Side-chain replacements in a minibinder against Guided entry of tail-anchored proteins factor 4

A phenylalanine flanked by leucines and a proline marked the largely helical site on the target, Guided entry of tail-anchored proteins factor 4 from jawed vertebrates. The binder was a three-helix protein of 64 residues. All structures and binding effects described here, however plausible, were computed rather than measured.

Target sequence: RYMSQSKHAEARELMCSGALLFFSHGQQNSAADLSMLVLESLEKADVEVADELLENLAKLFSLMDPNSPERVAFVSRALKWSSGGSGRLGHPRLHQLLALTLWREQNYCESRYHFLHSADGEGCANMLVEYSTSRGFRSEVDMFVAQAVLQFLCLKNKSSASVVFTTYTQKHPSIEDGPPFVQPLLNFIWFLLLALDGGKLTVFTVLCEQ

Starting binder: MSEVLERLAKLLEKFFESGGKISEEELEEFAEFLVIYFESEGYSEEGIKLFIDDFIEFFRELNQ

Predicted structure:
């Protein structure tokens, strides 16, 4: 008895290889159609989410025209499938891979959105350092990380909130030594994170040391 | 300063304990404390507005 899952997997691999081939020859429409068929196969066979599959979907996304409505439709369905019935707005790993692609395209706002849902605080911080230095329309570099910290906390992700703060403040060329920081907003965020993690005693001890 | 930080941390702790369910009044209180804090530290009115508007929009989107 040959498993129907094995036949679906073979067809999916062929469609994915075909999509990559069409992308390499500039055939965006055919490649996007095949990419969508890969998703339909995953949905119909009720395939279990796995890292290799998420990486394949992210690769297809990266090769699609950033301005195409097909790309938007593809990513929406891919995120829905990747949730695996969890009720989440997409698998964290897929979000992470999408964030990296959007960052390469210098789409910082959409990259931030996906980093927030990926729980990759270090990746988010690295992107924000580039964003804050390359765009320049926000004159206050401390607000970039403060926004991300508060947004991670809204998602109840204290761990990523702490990581994005630590990574950003350590790597940003305009932020010198700390804690305590020269920037008052950074000290506010630092105390906020300590209060949420360590309780009143930890916050009190830190305040007394200043 | 430490009193402002303590009140904001308590609001966030309440947010986490309630499973992300805070009232519109509590969101407005949080935003009001942030504005007061940012103004006291000398941030620009435009920068404060952009920060607060982006934060409130994000929070409301999560709680639709």
């Amino acid at each position: 008895r040959y498993m129907s899952q094995s036949k679906h997997a073979e067809a999916r691999e062929l469609m994915c290889s075909g999509a990559l081939l069409f992308f390499s020859h500039g055939q965006q429409n055919s490649a996007a159609d095949l990419s969508m068929l890969v998703l339909e196969s995953l949905e119909k066979a009720d395939v279990e989410v796995a890292d290799e599959l998420l990486e394949n979907l992210a690769k297809l996304f990266s090769l699609m025209d950033p301005n195409s409505p097909e790309r938007v439709a593809f990513v929406s369905r891919a995120l829905k499938w990747s949730s695996g019935g969890s009720g989440r707005l997409g698998h964290p790993r897929l979000h992470q891979l999408l964030a990296l692609t959007l960052w390469r395209e210098q789409n910082y706002c959409e990259s931030r959105y996906h980093f927030l849902h990926s729980a990759d605080g270090e990746g988010c911080a690295n992107m924000l350092v580039e964003y804050s230095t390359s765009r320049g329309f926000r004159s206050e570099v401390d607000m970039f990380v403060a926004q991300a910290v508060l947004q991670f906390l809204c998602l109840k992700n204290k761990s990523s909130a702490s990581v994005v703060f630590t990574t950003y403040t350590q790597k940003h060329p305009s932020i010198e030594d700390g804690p305590p920081f020269v920037q008052p907003l950074l000290n506010f965020i630092w105390f906020l994170l300590l209060a949420l993690d360590g309780g009143k005693l930890t916050v009190f001890t830190v305040l007394c040391e200043q | 300063m430490s009193e402002v930080l303590e009140r904001l941390a308590k609001l966030l702790e309440k947010f986490f304990e309630s499973g992300g369910k805070i009232s519109e009044e509590e969101l407005e209180e949080f935003a009001e404390f942030l504005v007061i804090y940012f103004e006291s530290e000398g941030y620009s009115e435009e920068g404060i507005k952009l920060f607060i508007d982006d934060f409130i929009e994000f929070f409301r989107e999560l709680n639709q």

Residues numbered up to 64 belong to the binder, and those above 100 to the target. Initially, binder helix 1 touched that phenylalanine, F188, along with L192 and L196. Helix 2 met P184 and L185, and helix 3 ran from M143 to L155. Each round altered the best design so far, called the template.

Round 1 made the replacements E41→K/L62→F. E41 in helix 2 had rested on P184, and L62 in helix 3 on C154 and L155. Introducing the pair greatly raised the predicted affinity, and the variant became the template. K41 stayed on P184, while F62 found no stable partner. The binder shifted, loosening its hold around C154 and K156 but bringing V4 and F30 onto F188 and L8 onto L192. This fuller hydrophobic coverage probably mattered more than either new side chain's own contacts.

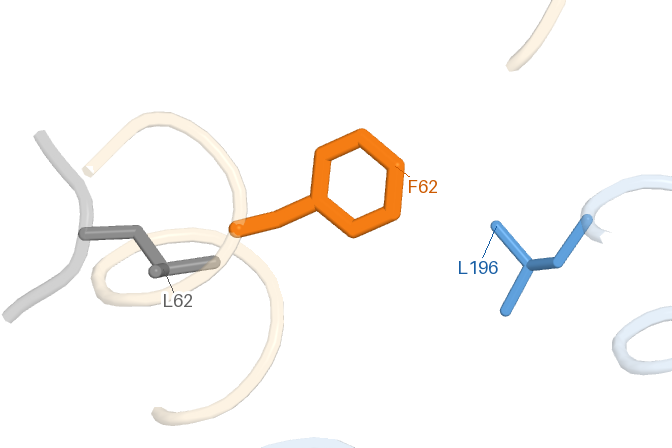
L62→F near target L196, with the old binder laid onto the new pose; the old side chain is gray, the new one orange and target residues blue. Each close-up shows one of several predicted models, with close polar atoms joined by dashes; a bond that most other predictions lack is treated as absent in the text.

Round 2 tested F51→L in helix 3, where the ring lay against A146, L150, L185, F188 and I189. The modelled binder bound about as before, and the template was unchanged. In a shifted pose, leucine kept A146 and L185 and reached M143 and Q147, while L5 moved from F188 and F191 to T205 and E209. The new packing apparently offset what was lost.

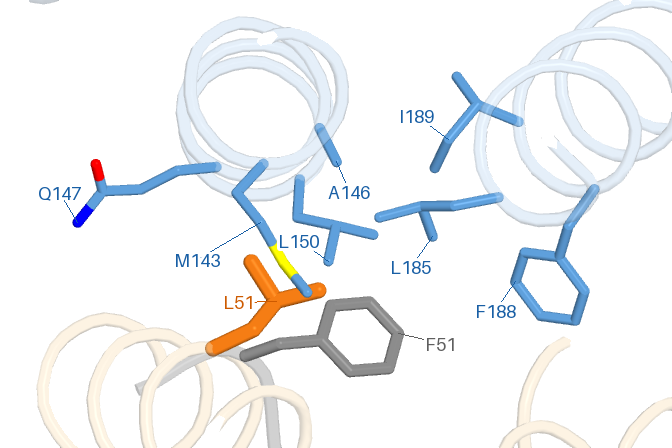
F51→L among target A146, L150, L185 and F188.

Round 3 examined F55→H, at a helix 3 residue that touched L150 and F188. With histidine, predicted binding came out far weaker than for the template. No reliable bound arrangement emerged. Imidazole is aromatic but polar, and burying it between these hydrophobic residues probably left its nitrogens without hydrogen-bond partners.

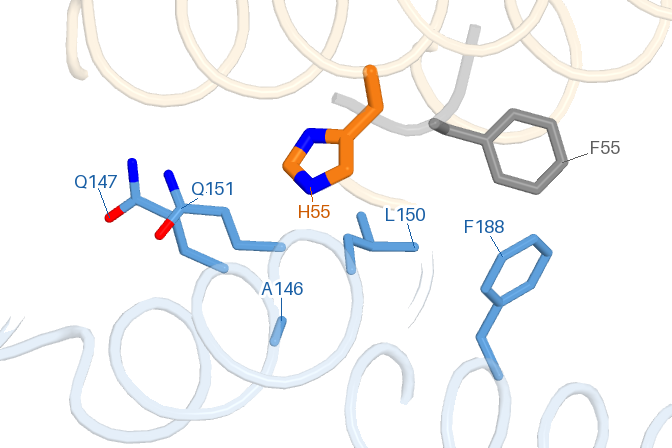
F55→H near target L150 and F188, with the variant laid onto the template's pose.

Round 4 combined M1→Y/A9→L. The terminal M1 had contacted N187, and A9 in helix 1 had grazed L201 and T205. Introducing both sharply lowered the computed affinity, so neither was kept. The binder moved, and neither new residue held a steady contact. The added bulk may have unseated helix 1, though the contacts did not show which replacement was responsible.

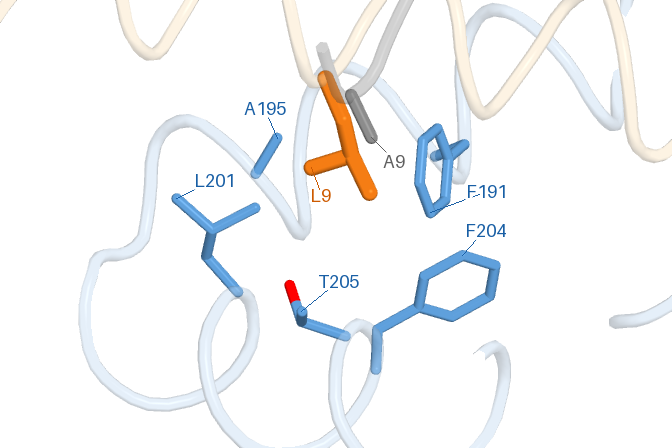
A9→L near target F191, L201 and T205.

Round 5 altered helix 3 with L50→I/D54→L/F58→W/N63→R. D54 had lain on L150, and F58 on L153 and L196; L50 and N63 had no lasting contacts. The binder was now predicted to bind more readily, and all four replacements entered the template. I50 met Q147, L54 spanned Q147, L150 and Q151, and W58 extended its predecessor's reach to C154 and L192. R63 stayed clear of the target. Removing a carboxylate from beside L150 and enlarging the ring plausibly improved hydrophobic burial, but no single replacement could be credited.

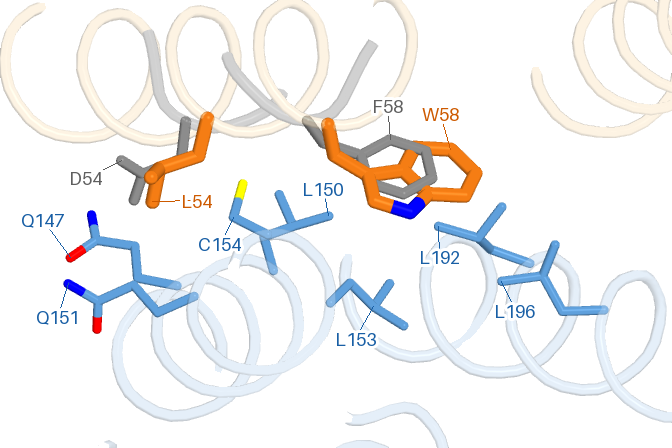
F58→W and D54→L along target Q147, L150, C154, L192 and L196.

Round 6 applied M1→Q/A9→Y/F55→I/E57→I. In the updated template, M1 touched C208, A9 touched F191, F55 lay on L150 and F188, and E57 on C154. With this set, modelled binding came out weaker, and the template stood. I55 and I57 kept the same partners, whereas Q1 and Y9 lost theirs. The cost may have arisen along helix 1, or from the poorer fit of β-branched isoleucines in helix 3.

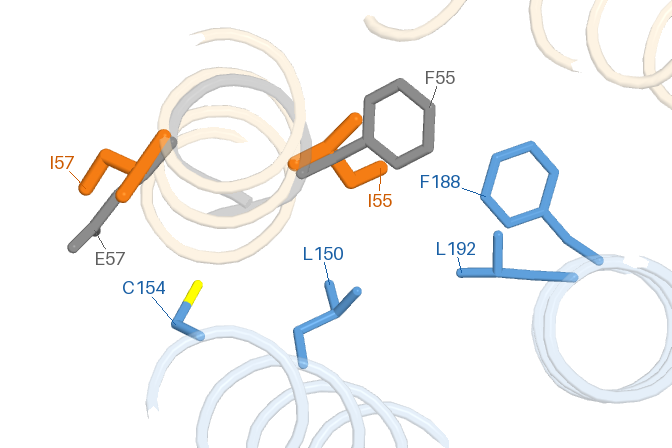
F55→I and E57→I beside target L150, C154 and F188.

Round 7 tested L8→S/L54→S. L8 in helix 1 had nestled against F188, F191 and L192, and L54 against Q147, L150 and Q151. Introducing the serines greatly reduced the predicted affinity, and they were dropped. S8 no longer reached L192, S54 kept only L150, and a hydrogen bond from binder S44 to E140 disappeared. Small polar side chains probably left hydrophobic surface poorly covered on both sides of the site.

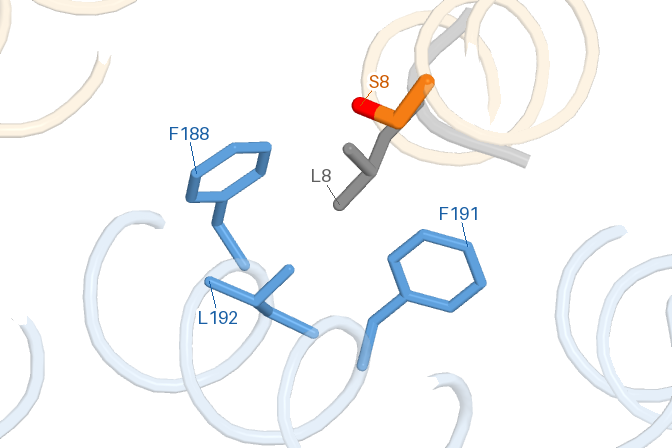
L8→S beside target F188, F191 and L192.

Round 8 comprised L12→I/F38→L/I50→L/F51→L. L12 had brushed L192 and A195, F38 in helix 2 had covered P184, L185 and F188, and I50 had met Q147. F51 sat among M143, A146, L150, L185, F188 and I189. The resulting binder was expected to bind less readily and was set aside. I12 reached F188, but L38 only skimmed L185, L50 receded from Q147, and L51 lost F188 and I189. Since F51→L alone had been tolerated in an earlier template, losing both rings around F188 may have been the problem.

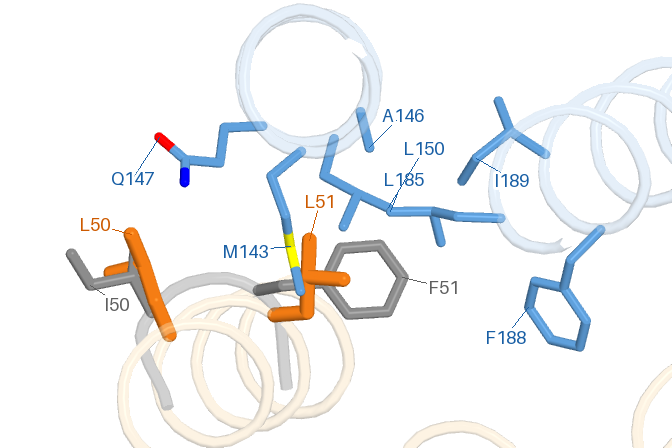
F51→L and I50→L near target M143, Q147, L185 and F188.

Round 9 made E6→W/Y43→N/G47→Q/F51→N. E6 had no steady partner, G47 lay just within reach of M143 and Q147, and F51 occupied its hydrophobic pocket. Y43, in the loop before helix 3, lay against M143 and hydrogen-bonded to D142 and the L185 backbone. With these replacements, computed binding came out far weaker than for the template. The complex could not be modelled with confidence. Asparagine was probably too short to replace the tyrosine and too polar for the pocket, although the other replacements may have contributed.

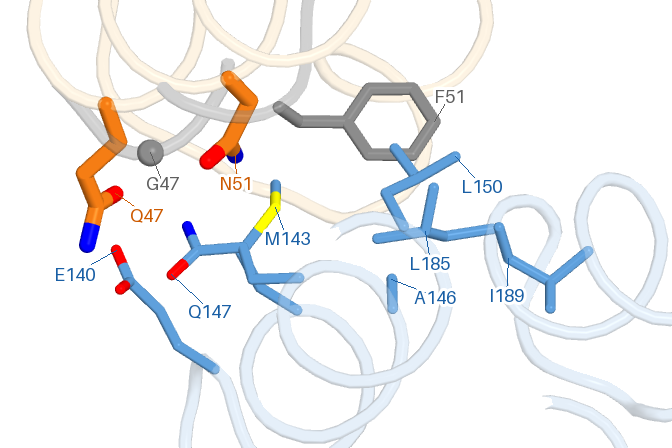
F51→N and G47→Q near target M143, Q147 and L185, with the variant laid onto the template's pose.

Round 10 paired F51→M/L54→H, at neighboring helix 3 residues that both touched L150. Introducing them lowered the predicted affinity steeply, and the template was retained. No dependable pose was found. Methionine preserved hydrophobicity without the flat ring, while histidine placed polar atoms beside L150. The latter seemed the likelier liability, but it was not tested alone.

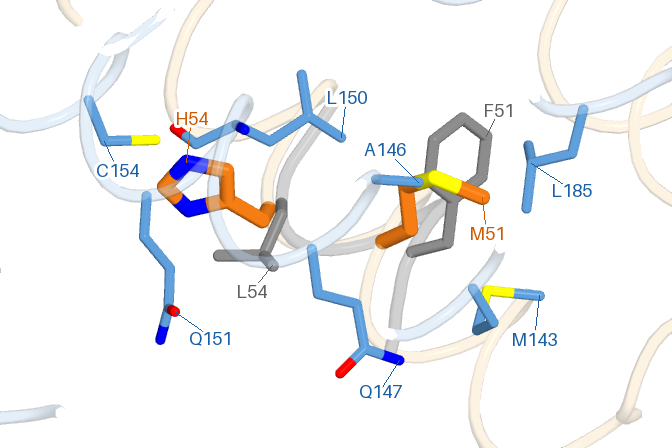
F51→M and L54→H near target A146, L150 and Q151, with the variant laid onto the template's pose.

Round 11 tested F30→L/Y43→S/I50→A/E57→R. F30 in helix 2 had touched F188, Y43 had bridged D142 and L185, and I50 and E57 had met Q147 and C154, respectively. The modelled binder bound much less readily and was discarded. Its placement on the target was again uncertain. As in round 9, a short residue had replaced Y43, suggesting a need for its ring and far-reaching hydroxyl, though other losses accompanied it both times.

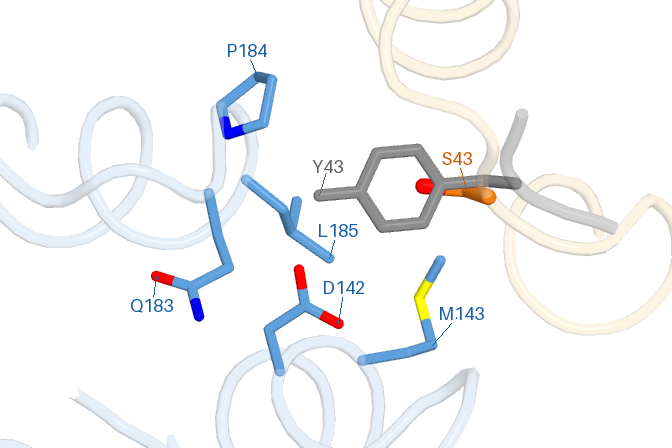
Y43→S near target D142, M143 and L185, with the variant laid onto the template's pose.

Round 12 applied L5→F/E6→S/L8→S/E57→L. In helix 1, L5 had contacted N187, F188 and F191, L8 had contacted F188, F191 and L192, and E6 had been free; E57 lay on C154. With the four together, predicted binding came out far weaker, and none was adopted. F5 left F188 and gained F204 and C208, S8 retained only F191, and V4 also lost F188. S6 stayed free and L57 kept C154. Helix 1 had apparently released F188.

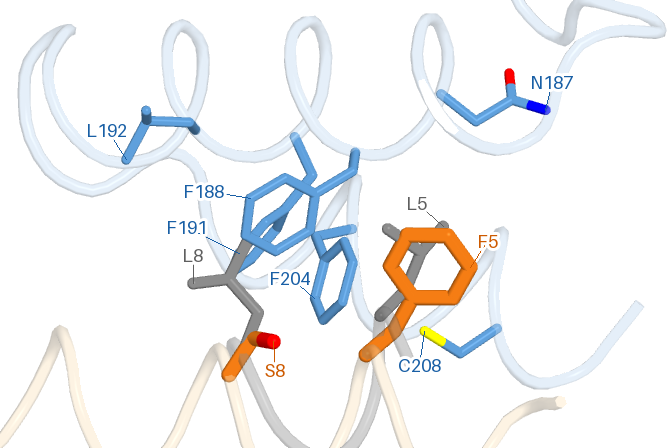
L5→F and L8→S near target F188, F191 and F204.

Round 13 combined L34→A/F51→W, at a helix 2 leucine on F188 and the phenylalanine in the pocket beside it. Introducing the pair lowered the computed affinity, leaving the template in place. A34 lost contact, W51 missed A146 and I189, and the binder shifted so that V4 and L8 left F188 while L12 reached it. The indole may have been too large to seat fully, and alanine too short to reach its partner.

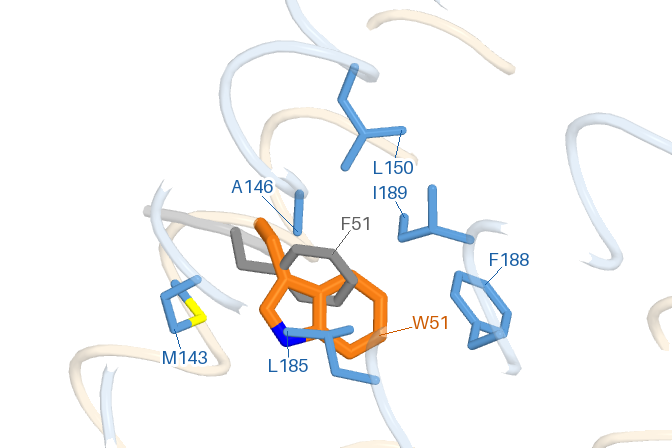
F51→W among target M143, A146, L185 and I189.

Round 14 examined A9→H/F55→L. A9 had rested on F191, and F55 on L150 and F188. The binder was predicted to bind much as before, so the template stayed. H9 kept F191, reached L201 and hydrogen-bonded to T205, while L55 preserved the phenylalanine's partners. Losses elsewhere, including F62 on L196, may have cancelled any gain. Together with round 3, this suggested that hydrophobicity mattered more than aromaticity at position 55.

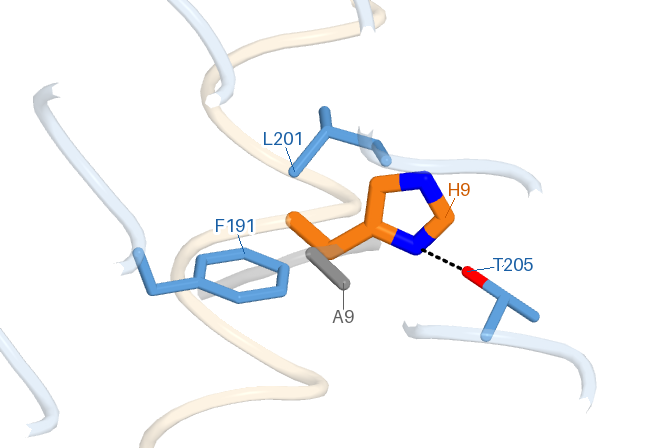
A9→H beside target F191, L201 and T205.

Round 15 comprised K41→L/G47→L/L54→N/W58→L. K41 had touched P184, G47 had skirted M143 and Q147, L54 had spanned Q147, L150 and Q151, and W58 had covered L153, C154, L192 and L196. With this set, modelled binding came out much weaker, and it was not carried forward. L41 kept P184 and L47 met E140, but N54 held only L150 and L58 lost L192 and L196. F38 also left P184 and F188. Undoing the packing gained in round 5 probably contributed.

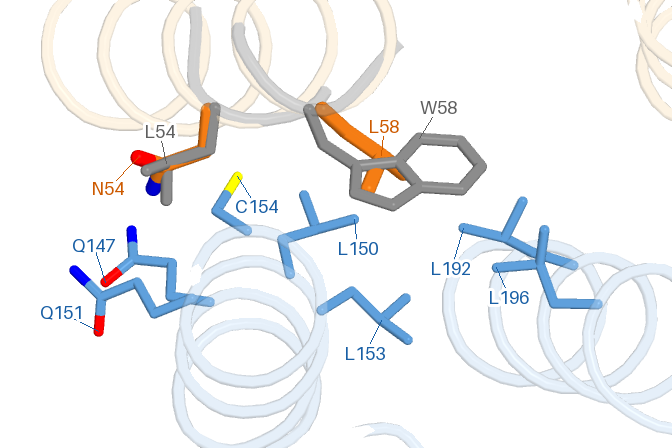
W58→L and L54→N near target L150, C154, L192 and L196.

Round 16 isolated L5→F, where leucine had lain against N187, F188 and F191. Introducing the ring lowered the predicted affinity, and leucine was retained. F5 kept those partners and added L207, yet F38 lost P184. The bulkier side chain may have eased helix 2 away from the target.

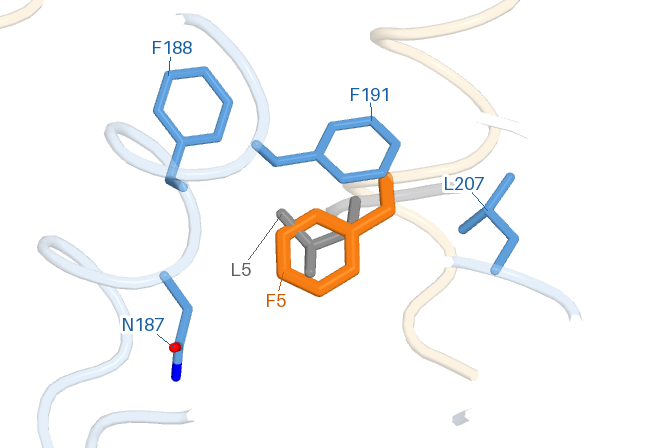
L5→F beside target N187, F188, F191 and L207.

Round 17 tested Y37→W/G47→F. Y37 in helix 2 had rested on P184, and G47 had scarcely reached M143 and Q147. This binder was expected to bind far less readily and was rejected. W37 added F188 and C208, hydrogen-bonding to the latter's backbone, and F47 met M143 and L185. However, L8 lost F191 and L192, and A9 lost F191. The new rings apparently made their contacts at the expense of helix 1.

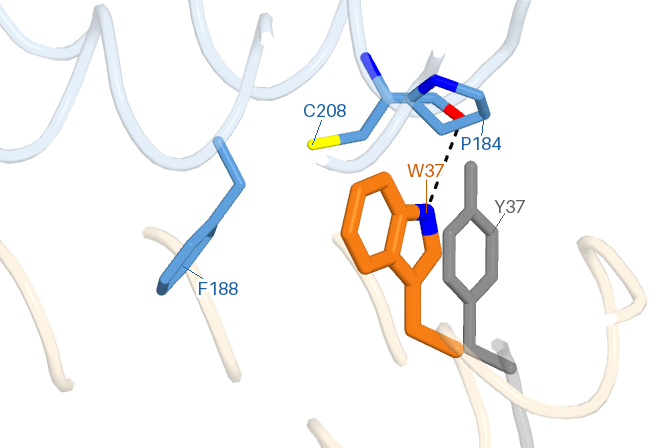
Y37→W near target P184, F188 and C208.

Round 18 made E6→L, at a helix 1 glutamate with no steady target contact. With leucine, predicted binding came out stronger than for the template, and the replacement was kept. L6 only grazed L207 and Q210, too little to explain the gain clearly. Removing a charge near L207, or stabilizing the helix, may have helped.

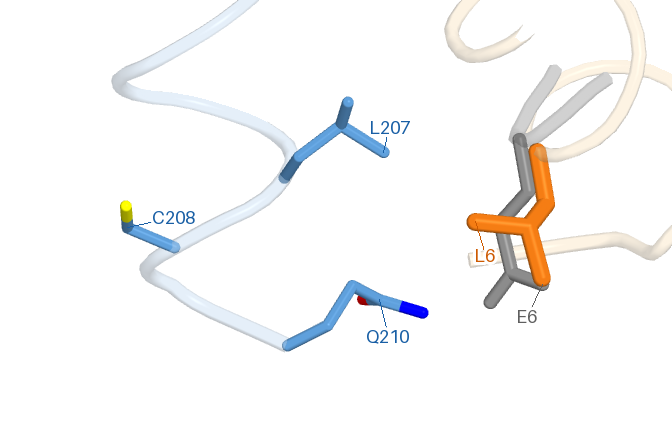
E6→L near target L207, C208 and Q210.

The round 18 variant was the best overall, with a confidently modelled interface and far stronger predicted binding than the starting binder. It carried E6→L/E41→K/L50→I/D54→L/F58→W/L62→F/N63→R.

Final binder: MSEVLLRLAKLLEKFFESGGKISEEELEEFAEFLVIYFESKGYSEEGIKIFIDLFIEWFREFRQ

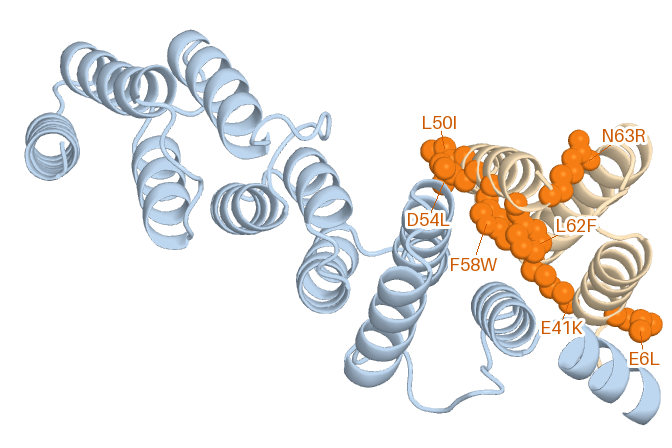
The final complex, with the target pale blue, the binder pale orange and side chains that differ from the start shown as orange spheres.

The predictions favored a binder that enclosed target F188 with hydrophobic side chains from all three helices: V4, L5 and L8; F30, L34 and F38; and F51 and F55. Leucine suited positions 5 and 8, which also covered F191. Position 51 did well with phenylalanine and tolerated leucine in one setting, while position 55 needed a nonpolar residue. Along target L150 to C154, the preferred combination was leucine at 54 and tryptophan at 58, whose ring also reached L192 and L196. Tyrosine at 43 supplied hydrogen bonds to D142 and the L185 backbone, and leucine outperformed glutamate at 6. Many of these preferences were inferred from grouped replacements. The models argued against polar residues at 8, 51, 54 and 55, a shortened side chain at 43, and extra bulk at 5 or at 37 and 47 together, where new contacts came at the cost of existing packing.